The binder covered a mostly helical face of the target, where a strip of leucines runs between arginines and acidic residues. One edge of the footprint reached a neighbouring strand and the other reached the end of the chain. The target is a DUF6968 domain-containing protein from Streptomyces, and the binder is an antibody Fv. The structures and the binding verdicts below all came out of computation, and none of it was measured in a laboratory.

Target sequence: MTPAAHPLGTLIADRRLEAVPRAGEGAPFPLALELGAPYPDPDPSGDWICPCRIDGLDGSEVHEVHGIDGIQALTLAADLLRRLLAQEAEERGLTFTWLGEPGLHAADVLH

Starting binder, VH then VL: VH: EVQLEQSGAELMKPGASVKISCKATGYTYKDPYTEWIKQRPGHSLEWIGEIMASVGFIYYNEKVKGKVTFTADASSNTAYMQLSSLTSEDSAVYYCARTHLLDIYWGQGTTLTVSS VL: DIELTQSPATLSVTPGDSVSLSCRASQSVGSDLHWYQQKSHESPRLLIKYANIRESGIPSRFSGSGSGTDFTLSINSVETEDFGVYFCQQVYALPFTFGGGTKLDIK

Backbone model:
Amino acid sequence: MTPAAHPLGTLIADRRLEAVPRAGEGAPFPLALELGAPYPDPDPSGDWICPCRIDGLDGSEVHEVHGIDGIQALTLAADLLRRLLAQEAEERGLTFTWLGEPGLHAADVLH
Amino acid sequence: EVQLEQSGAELMKPGASVKISCKATGYTYKDPYTEWIKQRPGHSLEWIGEIMASVGFIYYNEKVKGKVTFTADASSNTAYMQLSSLTSEDSAVYYCARTHLLDIYWGQGTTLTVSS
Amino acid sequence: DIELTQSPATLSVTPGDSVSLSCRASQSVGSDLHWYQQKSHESPRLLIKYANIRESGIPSRFSGSGSGTDFTLSINSVETEDFGVYFCQQVYALPFTFGGGTKLDIK
Repeated sequence: MTPAAHPLGTLIADRRLEAVPRAGEGAPFPLALELGAPYPDPDPSGDWICPCRIDGLDGSEVHEVHGIDGIQALTLAADLLRRLLAQEAEERGLTFTWLGEPGLHAADVLH
Repeated sequence: EVQLEQSGAELMKPGASVKISCKATGYTYKDPYTEWIKQRPGHSLEWIGEIMASVGFIYYNEKVKGKVTFTADASSNTAYMQLSSLTSEDSAVYYCARTHLLDIYWGQGTTLTVSS
Repeated sequence: DIELTQSPATLSVTPGDSVSLSCRASQSVGSDLHWYQQKSHESPRLLIKYANIRESGIPSRFSGSGSGTDFTLSINSVETEDFGVYFCQQVYALPFTFGGGTKLDIK
């Protein structure tokens, strides 16, 4: 029996955070930054793809980030996660708690 | 070598909208960030925001929310910035830049003049 | 937003002098800081990326140093073509920001 696949395929790294809205705008809620294993692009370009997402947001969309090799794709995927977190933080007025440290911004939790 | 070519100078009336283009030629990366920068005469550079269209990522500087809209056309390797409800405060040179890891390229700038 | 404070605002030098331009961030930006040169009516020209990596084609008399909050652009033996305004930019946290610039005047 094959267990259900993770949306990213093979999950290779994650970071768990608590997202904290401005006072009076909701309760804190969990988020997970997730990176999947890079894989060769099915198109014969020589590129690689690193899948990533932020789990715990509405939609939790998988993003496929291209690089010239697996390390570059992974690096750019991590960079995109930081930007997506910053985008969400600005749209919803969030700060983050990570490892018990409150009041963090996106650049503080993934850099 | 990547080159960024921006659309030509624009003379606009207050209240109008304008769309500035930024076309990349030469070797192009998948998933670059296209950034937009404003410079009023005698002022420093002001970062407007950035887009990575392939993944639907857009970030606007809060100072320009409601003023600008970023779009892109992957087939033509062209990014666009639309400015709406123009005022004299929008008169500036607007630059696009493309970044991918250590690679950073700038366009030549597009001068926008908004006069009554 | 992270503020970048550049000093001095203006610096007048004789060709052949060596100078240092300062950029200070209101919080740590690690090494995520770029230096640009801008001449009148031109787009910014990237000089140094990520604090200390010289862009291809930039003369070796330009160098960058620093990390965290204090950054320096050094120009050894300034040449007449070096006049213009120098900007720093942090790319650590959104929104990215630029410093106010240092004008380098050549006598």

Binder residues carry the prefix H: or L:, and residues without a prefix belong to the target. Antibody numbering is sequential along each chain, not a standard antibody scheme.

In the starting model, the heavy chain held the centre. H:F57 packed on L80, R83, L84 and Q87, with H:V55 beside it on L80. H:E50 formed a salt bridge with R83, and H:Y33 packed on R83 while hydrogen-bonding D79. H:L101 and H:H100 covered L76. At the strand edge, H:D31 bonded H66 and H:K30 paired with D41 and D47. The light chain held the far side: L:Y92 reached R82, A107 and H111, L:D32 bonded H111, and L:L94 packed on R83 and A86.

Each trial altered the reference, meaning the best design so far. A variant replaced the reference only if it was predicted to bind better.

## Trial 1: H:Y29->R

The affinity of the H:Y29->R variant was predicted to stay about level with the reference, which was kept. H:Y29, in CDR-H1, had no steady contact with the target. The arginine that replaced it only brushed I68. I68 is aliphatic and offers a positive charge no partner, which may be why the mutation changed so little.

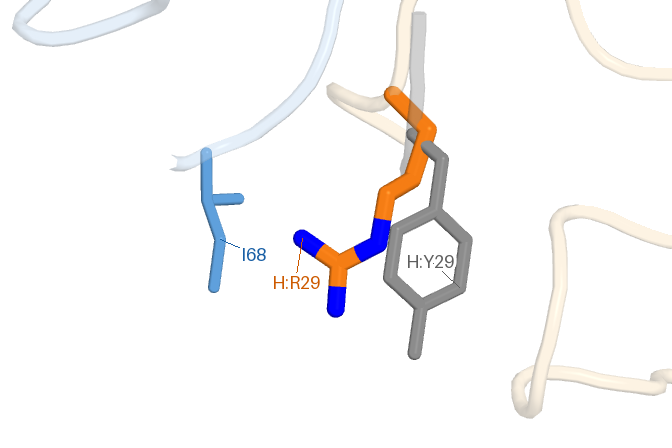
Close-up of H:Y29->R near I68, with the old side chain in gray, the new one in orange and the target in blue. The close-ups each come from a single predicted structure, whose polar contacts are dashed; a bond that most other predictions lack is treated as absent in the text.

## Trial 2: H:Y33->F, H:F57->G and L:Y92->E

In terms of predicted binding, the combination of H:Y33->F, H:F57->G and L:Y92->E was a large step backward, so the reference stayed. In the reference, H:Y33 bonded D79 and packed on R83, H:F57 covered the leucine strip, and L:Y92 contacted A107 and H111 while its backbone bonded R82. The variant's interface was not modelled reliably enough to read new contacts. Glycine has no side chain to cover the leucines, a likely part of the problem, but the trial could not divide the blame among the three mutations.

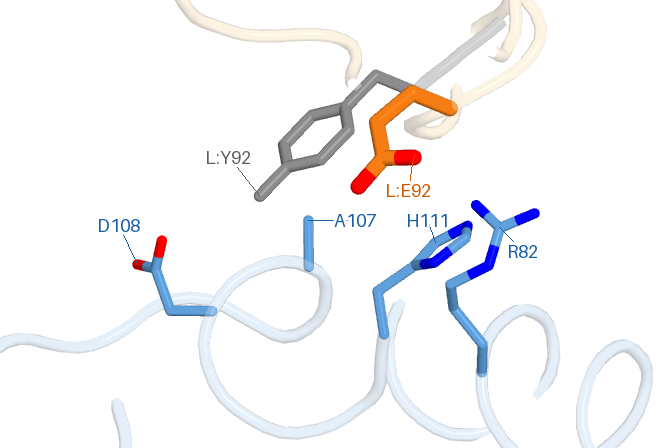
Close-up of L:Y92->E with R82, A107, D108 and H111.

## Trial 3: H:D31->S

Modelling of H:D31->S suggested better binding to the target, and the variant became the new reference. H:D31 had bonded both the backbone and the side chain of H66 from CDR-H1. H:S31 kept only the bond to the backbone. Nearby, H:K30 gained a hydrogen bond to S45 and packing on D47, and H:Y33 gained a hydrogen bond to R83. A small, neutral, polar side chain was apparently enough here, and the aspartate's charge was not needed.

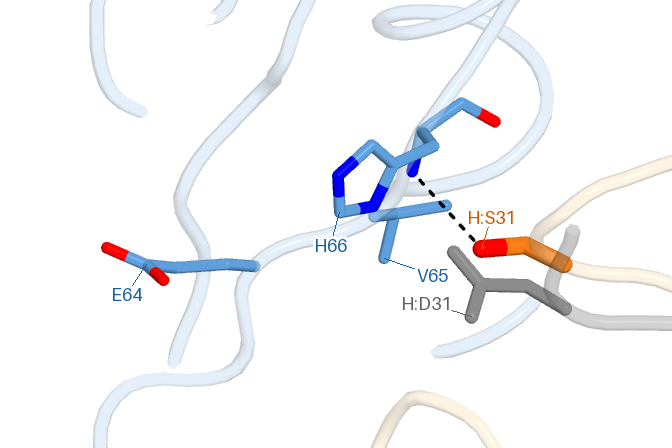
Close-up of H:D31->S with E64, V65 and H66.

## Trial 4: L:I53->L

Against the reference, L:I53->L was predicted to tie on binding, and the reference was unchanged. This CDR-L2 residue had no steady target contact before or after the mutation. Leucine and isoleucine are also close in size and equally greasy, so a flat result is what one would expect from a swap away from the interface.

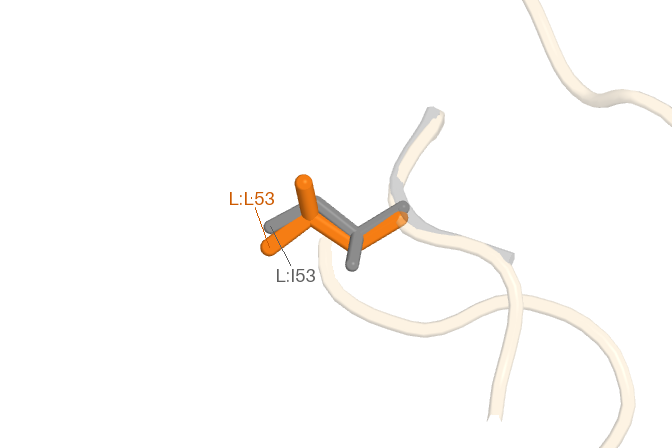
Close-up of L:I53->L, with no target residue near enough to be drawn.

## Trial 5: H:S31->Y, L:D32->I and L:Y92->I

For H:S31->Y, L:D32->I and L:Y92->I together, the predicted affinity was flagged as sharply down, and the reference was retained. H:S31 had bonded the backbone of H66, L:D32 had bonded H111, and the side chain of L:Y92 had bonded the backbone of A107. No trustworthy set of contacts emerged for the variant. Isoleucine side chains cannot hydrogen-bond, so both light-chain mutations probably gave up polar contacts, though their separate costs are unknown.

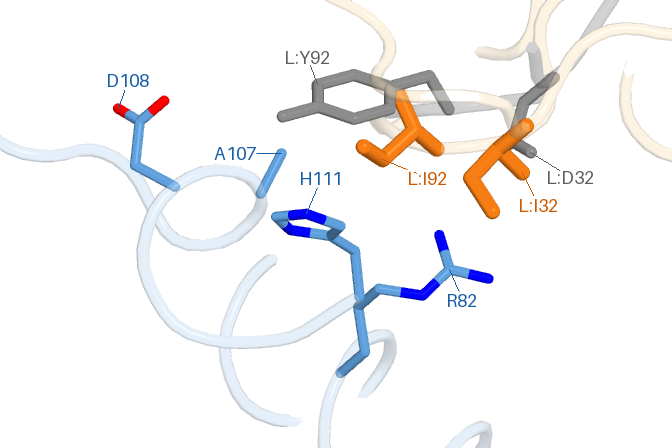
Close-up of L:Y92->I and L:D32->I with R82, A107, D108 and H111.

## Trial 6: H:K30->T, H:I58->L and L:V91->I

The variant carrying H:K30->T, H:I58->L and L:V91->I was predicted to have about the same affinity as the reference, which stayed in place. H:T30 lost the salt bridges to D41 and D47 and the bond to S45, keeping only its packing on H66. H:L58 still bonded Q87 through its backbone, and L:I91 grazed R82 just as L:V91 had. The lysine's salt bridges may therefore add little, unless one of the other mutations made up for their loss.

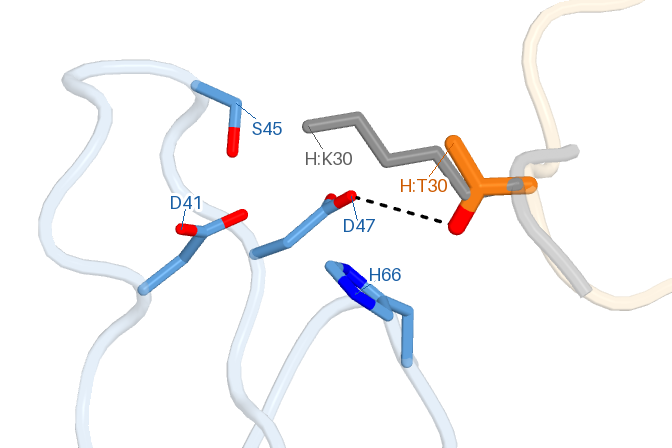
Close-up of H:K30->T with D41, S45, D47 and H66.

## Trial 7: H:F57->L

On predicted binding, H:F57->L fell far behind the reference, which was not replaced. From CDR-H2, H:F57 had packed on L80, R83, L84 and Q87. H:L57 kept all of these except L80. The backbone of H:G56 gained a bond to Q87, but H:S31 lost its bond to the backbone of H66, and H:K30 lost S45 and its packing on D47. As the only mutation made, this one owns the result: leucine is greasy but lacks the broad, flat ring that probably suits this spot.

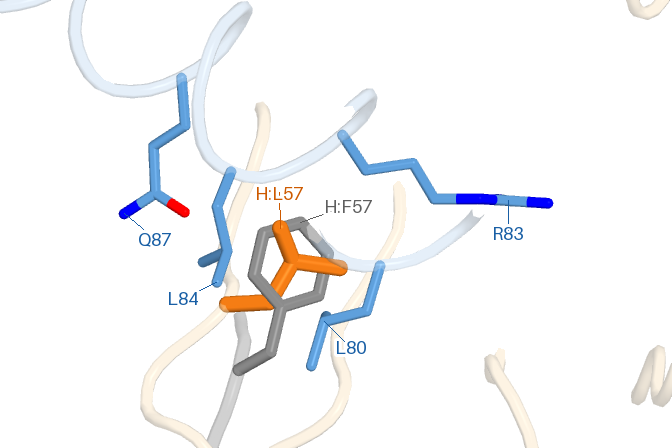
Close-up of H:F57->L with L80, R83, L84 and Q87.

## Trial 8: H:S31->R, H:Y33->W and H:I58->S

Modelling of H:S31->R, H:Y33->W and H:I58->S pointed to much poorer binding to the target, and the reference stood. The residues replaced were a serine bonded to the backbone of H66, a tyrosine bonded to D79 and R83, and an isoleucine whose backbone bonded Q87. The new contacts could not be read with any confidence. Arginine and tryptophan are both larger than the side chains they replaced, so crowding in CDR-H1 is a plausible cause, but an unproven one.

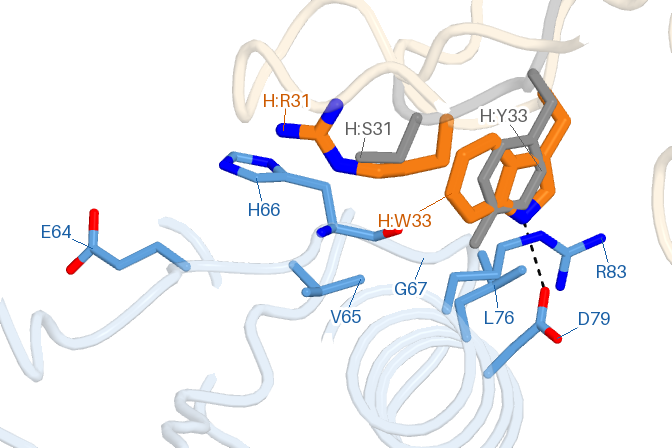
Close-up of H:Y33->W and H:S31->R with E64, V65, H66, G67, L76, D79 and R83.

## Trial 9: H:E50->L, L:Y92->Q and L:F96->M

Set against the reference, the trio H:E50->L, L:Y92->Q and L:F96->M was predicted to lose on binding by a wide margin, and it was dropped. H:E50 had paired with R83, L:F96 had packed on that same arginine, and L:Y92 had held R82, A107 and H111. The variant's own interface was left unresolved. Leucine cannot answer the positive charge of R83, which probably hurt, but the other two mutations may have contributed.

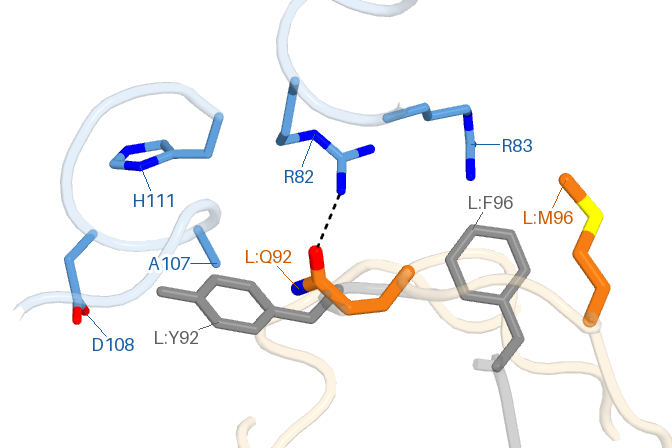
Close-up of L:Y92->Q and L:F96->M with R82, R83, A107, D108 and H111.

## Trial 10: H:E50->Y, H:I58->L and L:D32->N

With H:E50->Y, H:I58->L and L:D32->N combined, the affinity flag read strongly down in prediction, and the reference carried on. H:E50 had its salt bridge with R83, the backbone of H:I58 bonded Q87, and L:D32 bonded H111. Again, the model gave no dependable picture of the altered contacts. H:I58->L had been part of a level result in trial 6, so suspicion leans towards the other two. Both replaced an acid with a neutral residue, and H:E50 had faced an arginine.

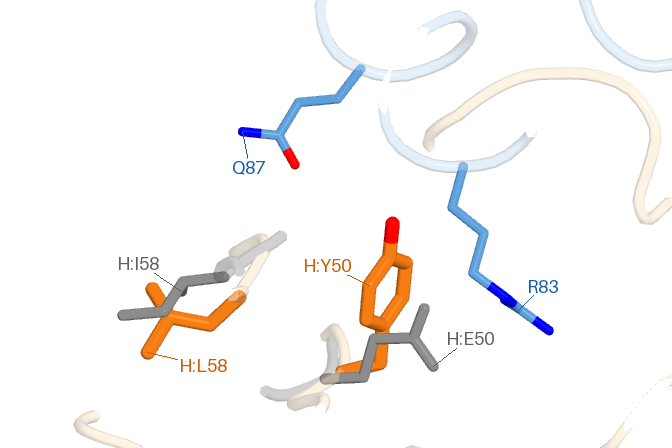
Close-up of H:E50->Y and H:I58->L with R83 and Q87.

## Trial 11: H:Y33->R, H:V55->E and H:L101->Y

The affinity of the H:Y33->R, H:V55->E and H:L101->Y variant was predicted to sink far below the reference, which remained. Here the contacts could be read. H:R33 made a salt bridge with D79 but sat close to R83, another positive charge. H:E55 kept L80 and bonded H63 through its backbone. H:Y101 moved from Q72 and L76 to T75. Elsewhere, H:K30 lost D47, and L:Y92 lost its bond to the backbone of A107. Repulsion between H:R33 and R83 may have outweighed the new salt bridge, though the three mutations cannot be separated.

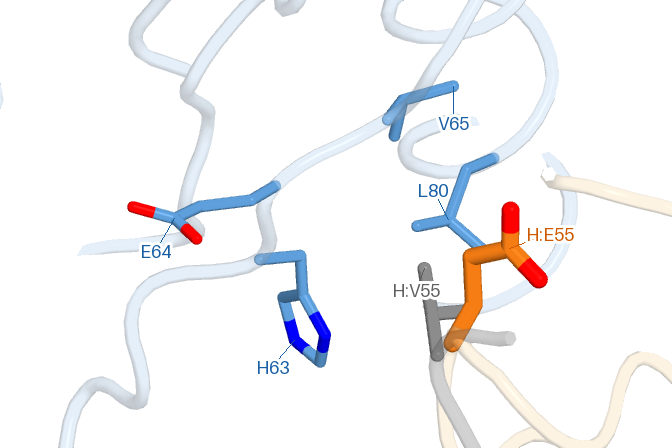
Close-up of H:V55->E with H63, E64, V65 and L80.

## Trial 12: H:Y29->R

This trial repeated the mutation of trial 1, now with H:S31 in the background. In predicted binding, H:Y29->R was neither a gain nor a loss, and the reference did not change. H:R29 now packed on I68, and H:L101 picked up T75, while H:K30 lost its contacts with S45 and D47. Contact with an aliphatic residue at the rim probably does little for a charged side chain.

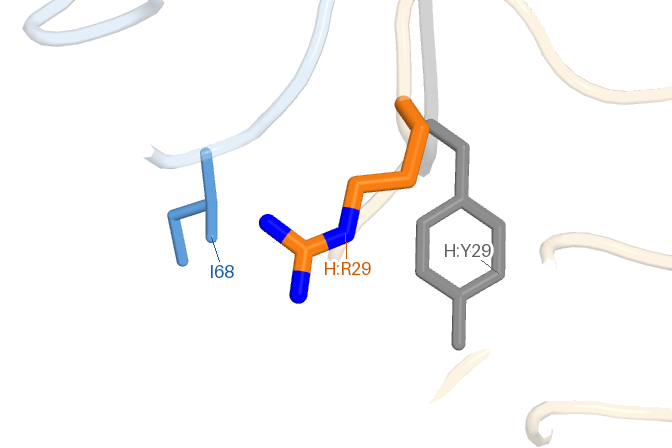
Close-up of H:Y29->R with I68, in the design carrying H:S31.

## Trial 13: H:P32->Y, H:F57->Y and L:E55->D

Modelling of H:P32->Y, H:F57->Y and L:E55->D together suggested better binding to the target, and all three were carried into the new reference. H:Y57 still packed on L80, R83 and L84 but no longer on Q87. Positions H:32 and L:55 had no steady target contact before or after. H:L101 gained T75, and H:K30 lost S45 and D47. Tyrosine keeps the aromatic ring that leucine lacked in trial 7, which may explain why H:57 tolerated it. The contacts do not show where the gain came from.

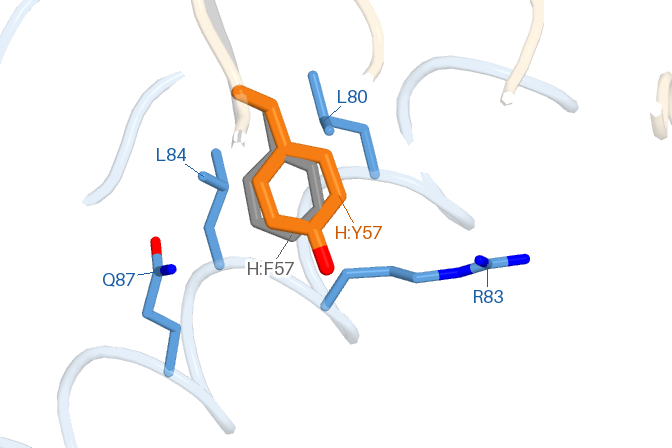
Close-up of H:F57->Y with L80, R83, L84 and Q87.

## Trial 14: L:V91->E

Compared with the reference, L:V91->E was predicted to come out even on binding, so it was not adopted. Both valine and glutamate made only marginal contact with R82. L:D32 lost a salt bridge with R82 and gained packing on H111. An acid near an arginine might have been expected to help, but this position was probably too peripheral for its charge to count.

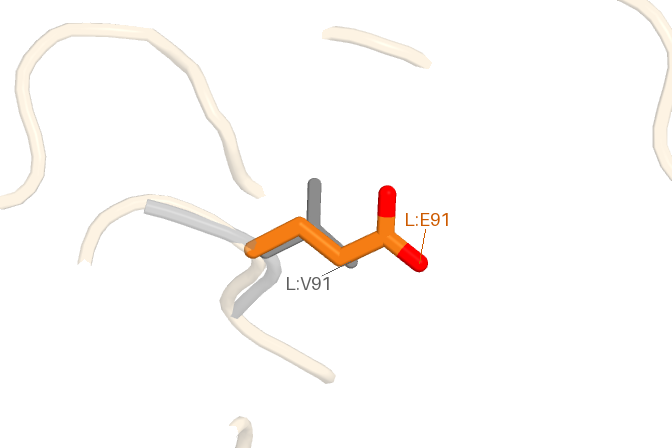
Close-up of L:V91->E, with no target residue near enough to be drawn.

## Trial 15: H:S31->N, H:Y57->F and H:I58->T

For H:S31->N, H:Y57->F and H:I58->T, the predicted affinity was flagged as well down, and the reference held. H:N31 still packed on H66 but lost the bond to its backbone. H:F57 regained Q87, and H:T58 kept its backbone bond to that residue. Further off, H:M52 lost L80, and L:Y92 lost its bond to the backbone of A107. Asparagine is polar like serine but larger, and may have fitted less well, although the drop belongs to the whole set.

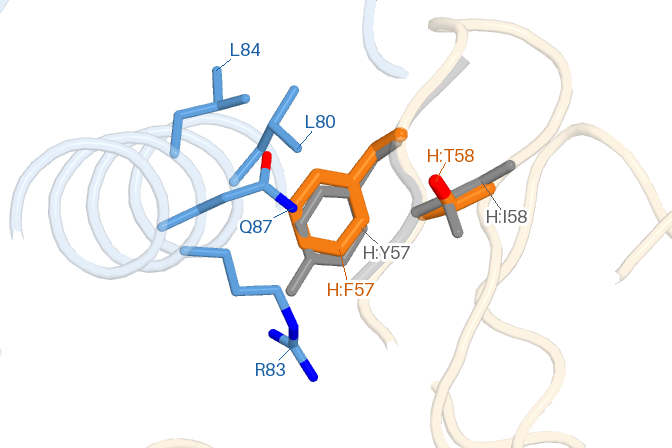
Close-up of H:Y57->F and H:I58->T with L80, R83, L84 and Q87.

## Trial 16: H:Y29->L, H:Y33->T and L:D32->G

The variant with H:Y29->L, H:Y33->T and L:D32->G was predicted to bind far more weakly than the reference, which was kept. H:Y29 had merely grazed Q72, but H:Y33 bonded D79 and packed on R83, and L:D32 engaged R82 and H111. The replacement contacts could not be modelled credibly. Threonine has no ring to lay against R83, and glycine has no side chain at all, so lost contact at those two positions is the likelier cause.

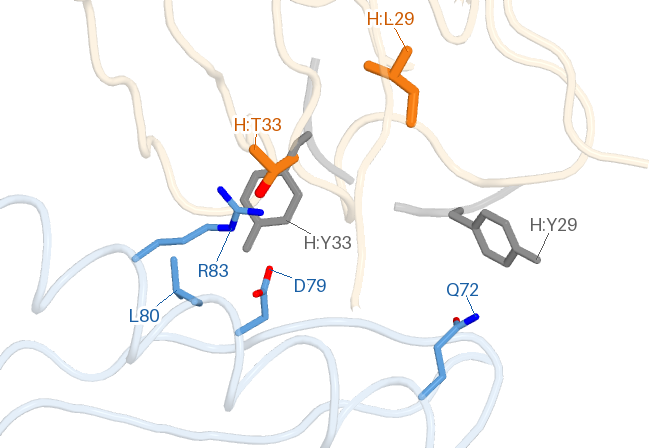
Close-up of H:Y33->T and H:Y29->L with Q72, D79, L80 and R83.

## Best design

The best design was the reference set in trial 13. It carried H:D31->S, H:P32->Y, H:F57->Y and L:E55->D, and was predicted to bind far better than the starting binder.

Final binder, VH then VL: VH: EVQLEQSGAELMKPGASVKISCKATGYTYKSYYTEWIKQRPGHSLEWIGEIMASVGYIYYNEKVKGKVTFTADASSNTAYMQLSSLTSEDSAVYYCARTHLLDIYWGQGTTLTVSS VL: DIELTQSPATLSVTPGDSVSLSCRASQSVGSDLHWYQQKSHESPRLLIKYANIRDSGIPSRFSGSGSGTDFTLSINSVETEDFGVYFCQQVYALPFTFGGGTKLDIK

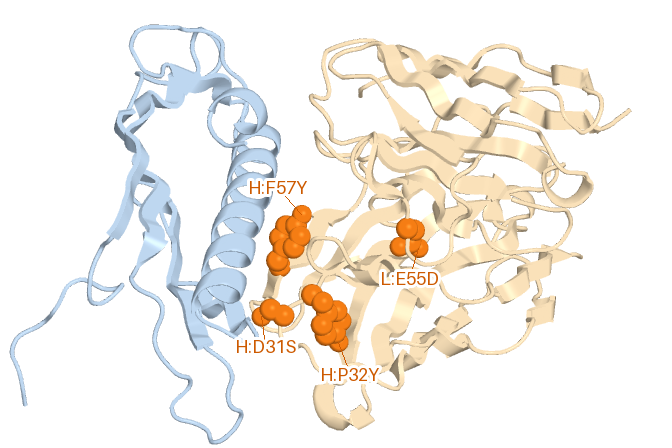
The whole final complex, with the target in pale blue, the binder in pale orange and the side chains that differ from the start as orange spheres.

## What this target wants from a binder

The predictions favored an aromatic residue at H:57, over L80, R83 and L84. Leucine there did badly on its own, while phenylalanine and tyrosine both appeared in good designs. At H:31 they favored serine, small and able to bond the backbone of H66. It improved on aspartate by itself, and tyrosine, arginine and asparagine all appeared in losing sets.

The case for the next positions is weaker, because their mutations were only tried in combination. Tyrosine at H:33, between D79 and R83, looked worth keeping, as did an acid at H:50 facing R83 and tyrosine at L:92 against A107 and H111. Every set that changed one of them lost heavily. L:D32 also belonged only to losing sets when mutated, though its salt bridge with R82 vanished in trial 14 at no predicted cost.

Other positions looked forgiving. H:29 accepted arginine twice, L:53 and L:91 took single mutations without effect, and the salt bridges of H:K30 could apparently be lost. H:58 touched Q87 through its backbone, and leucine there was tolerated in one set.

The predictions advise against placing a positive charge beside R83, removing the ring over the leucine strip, or expecting much from new charges at the rim.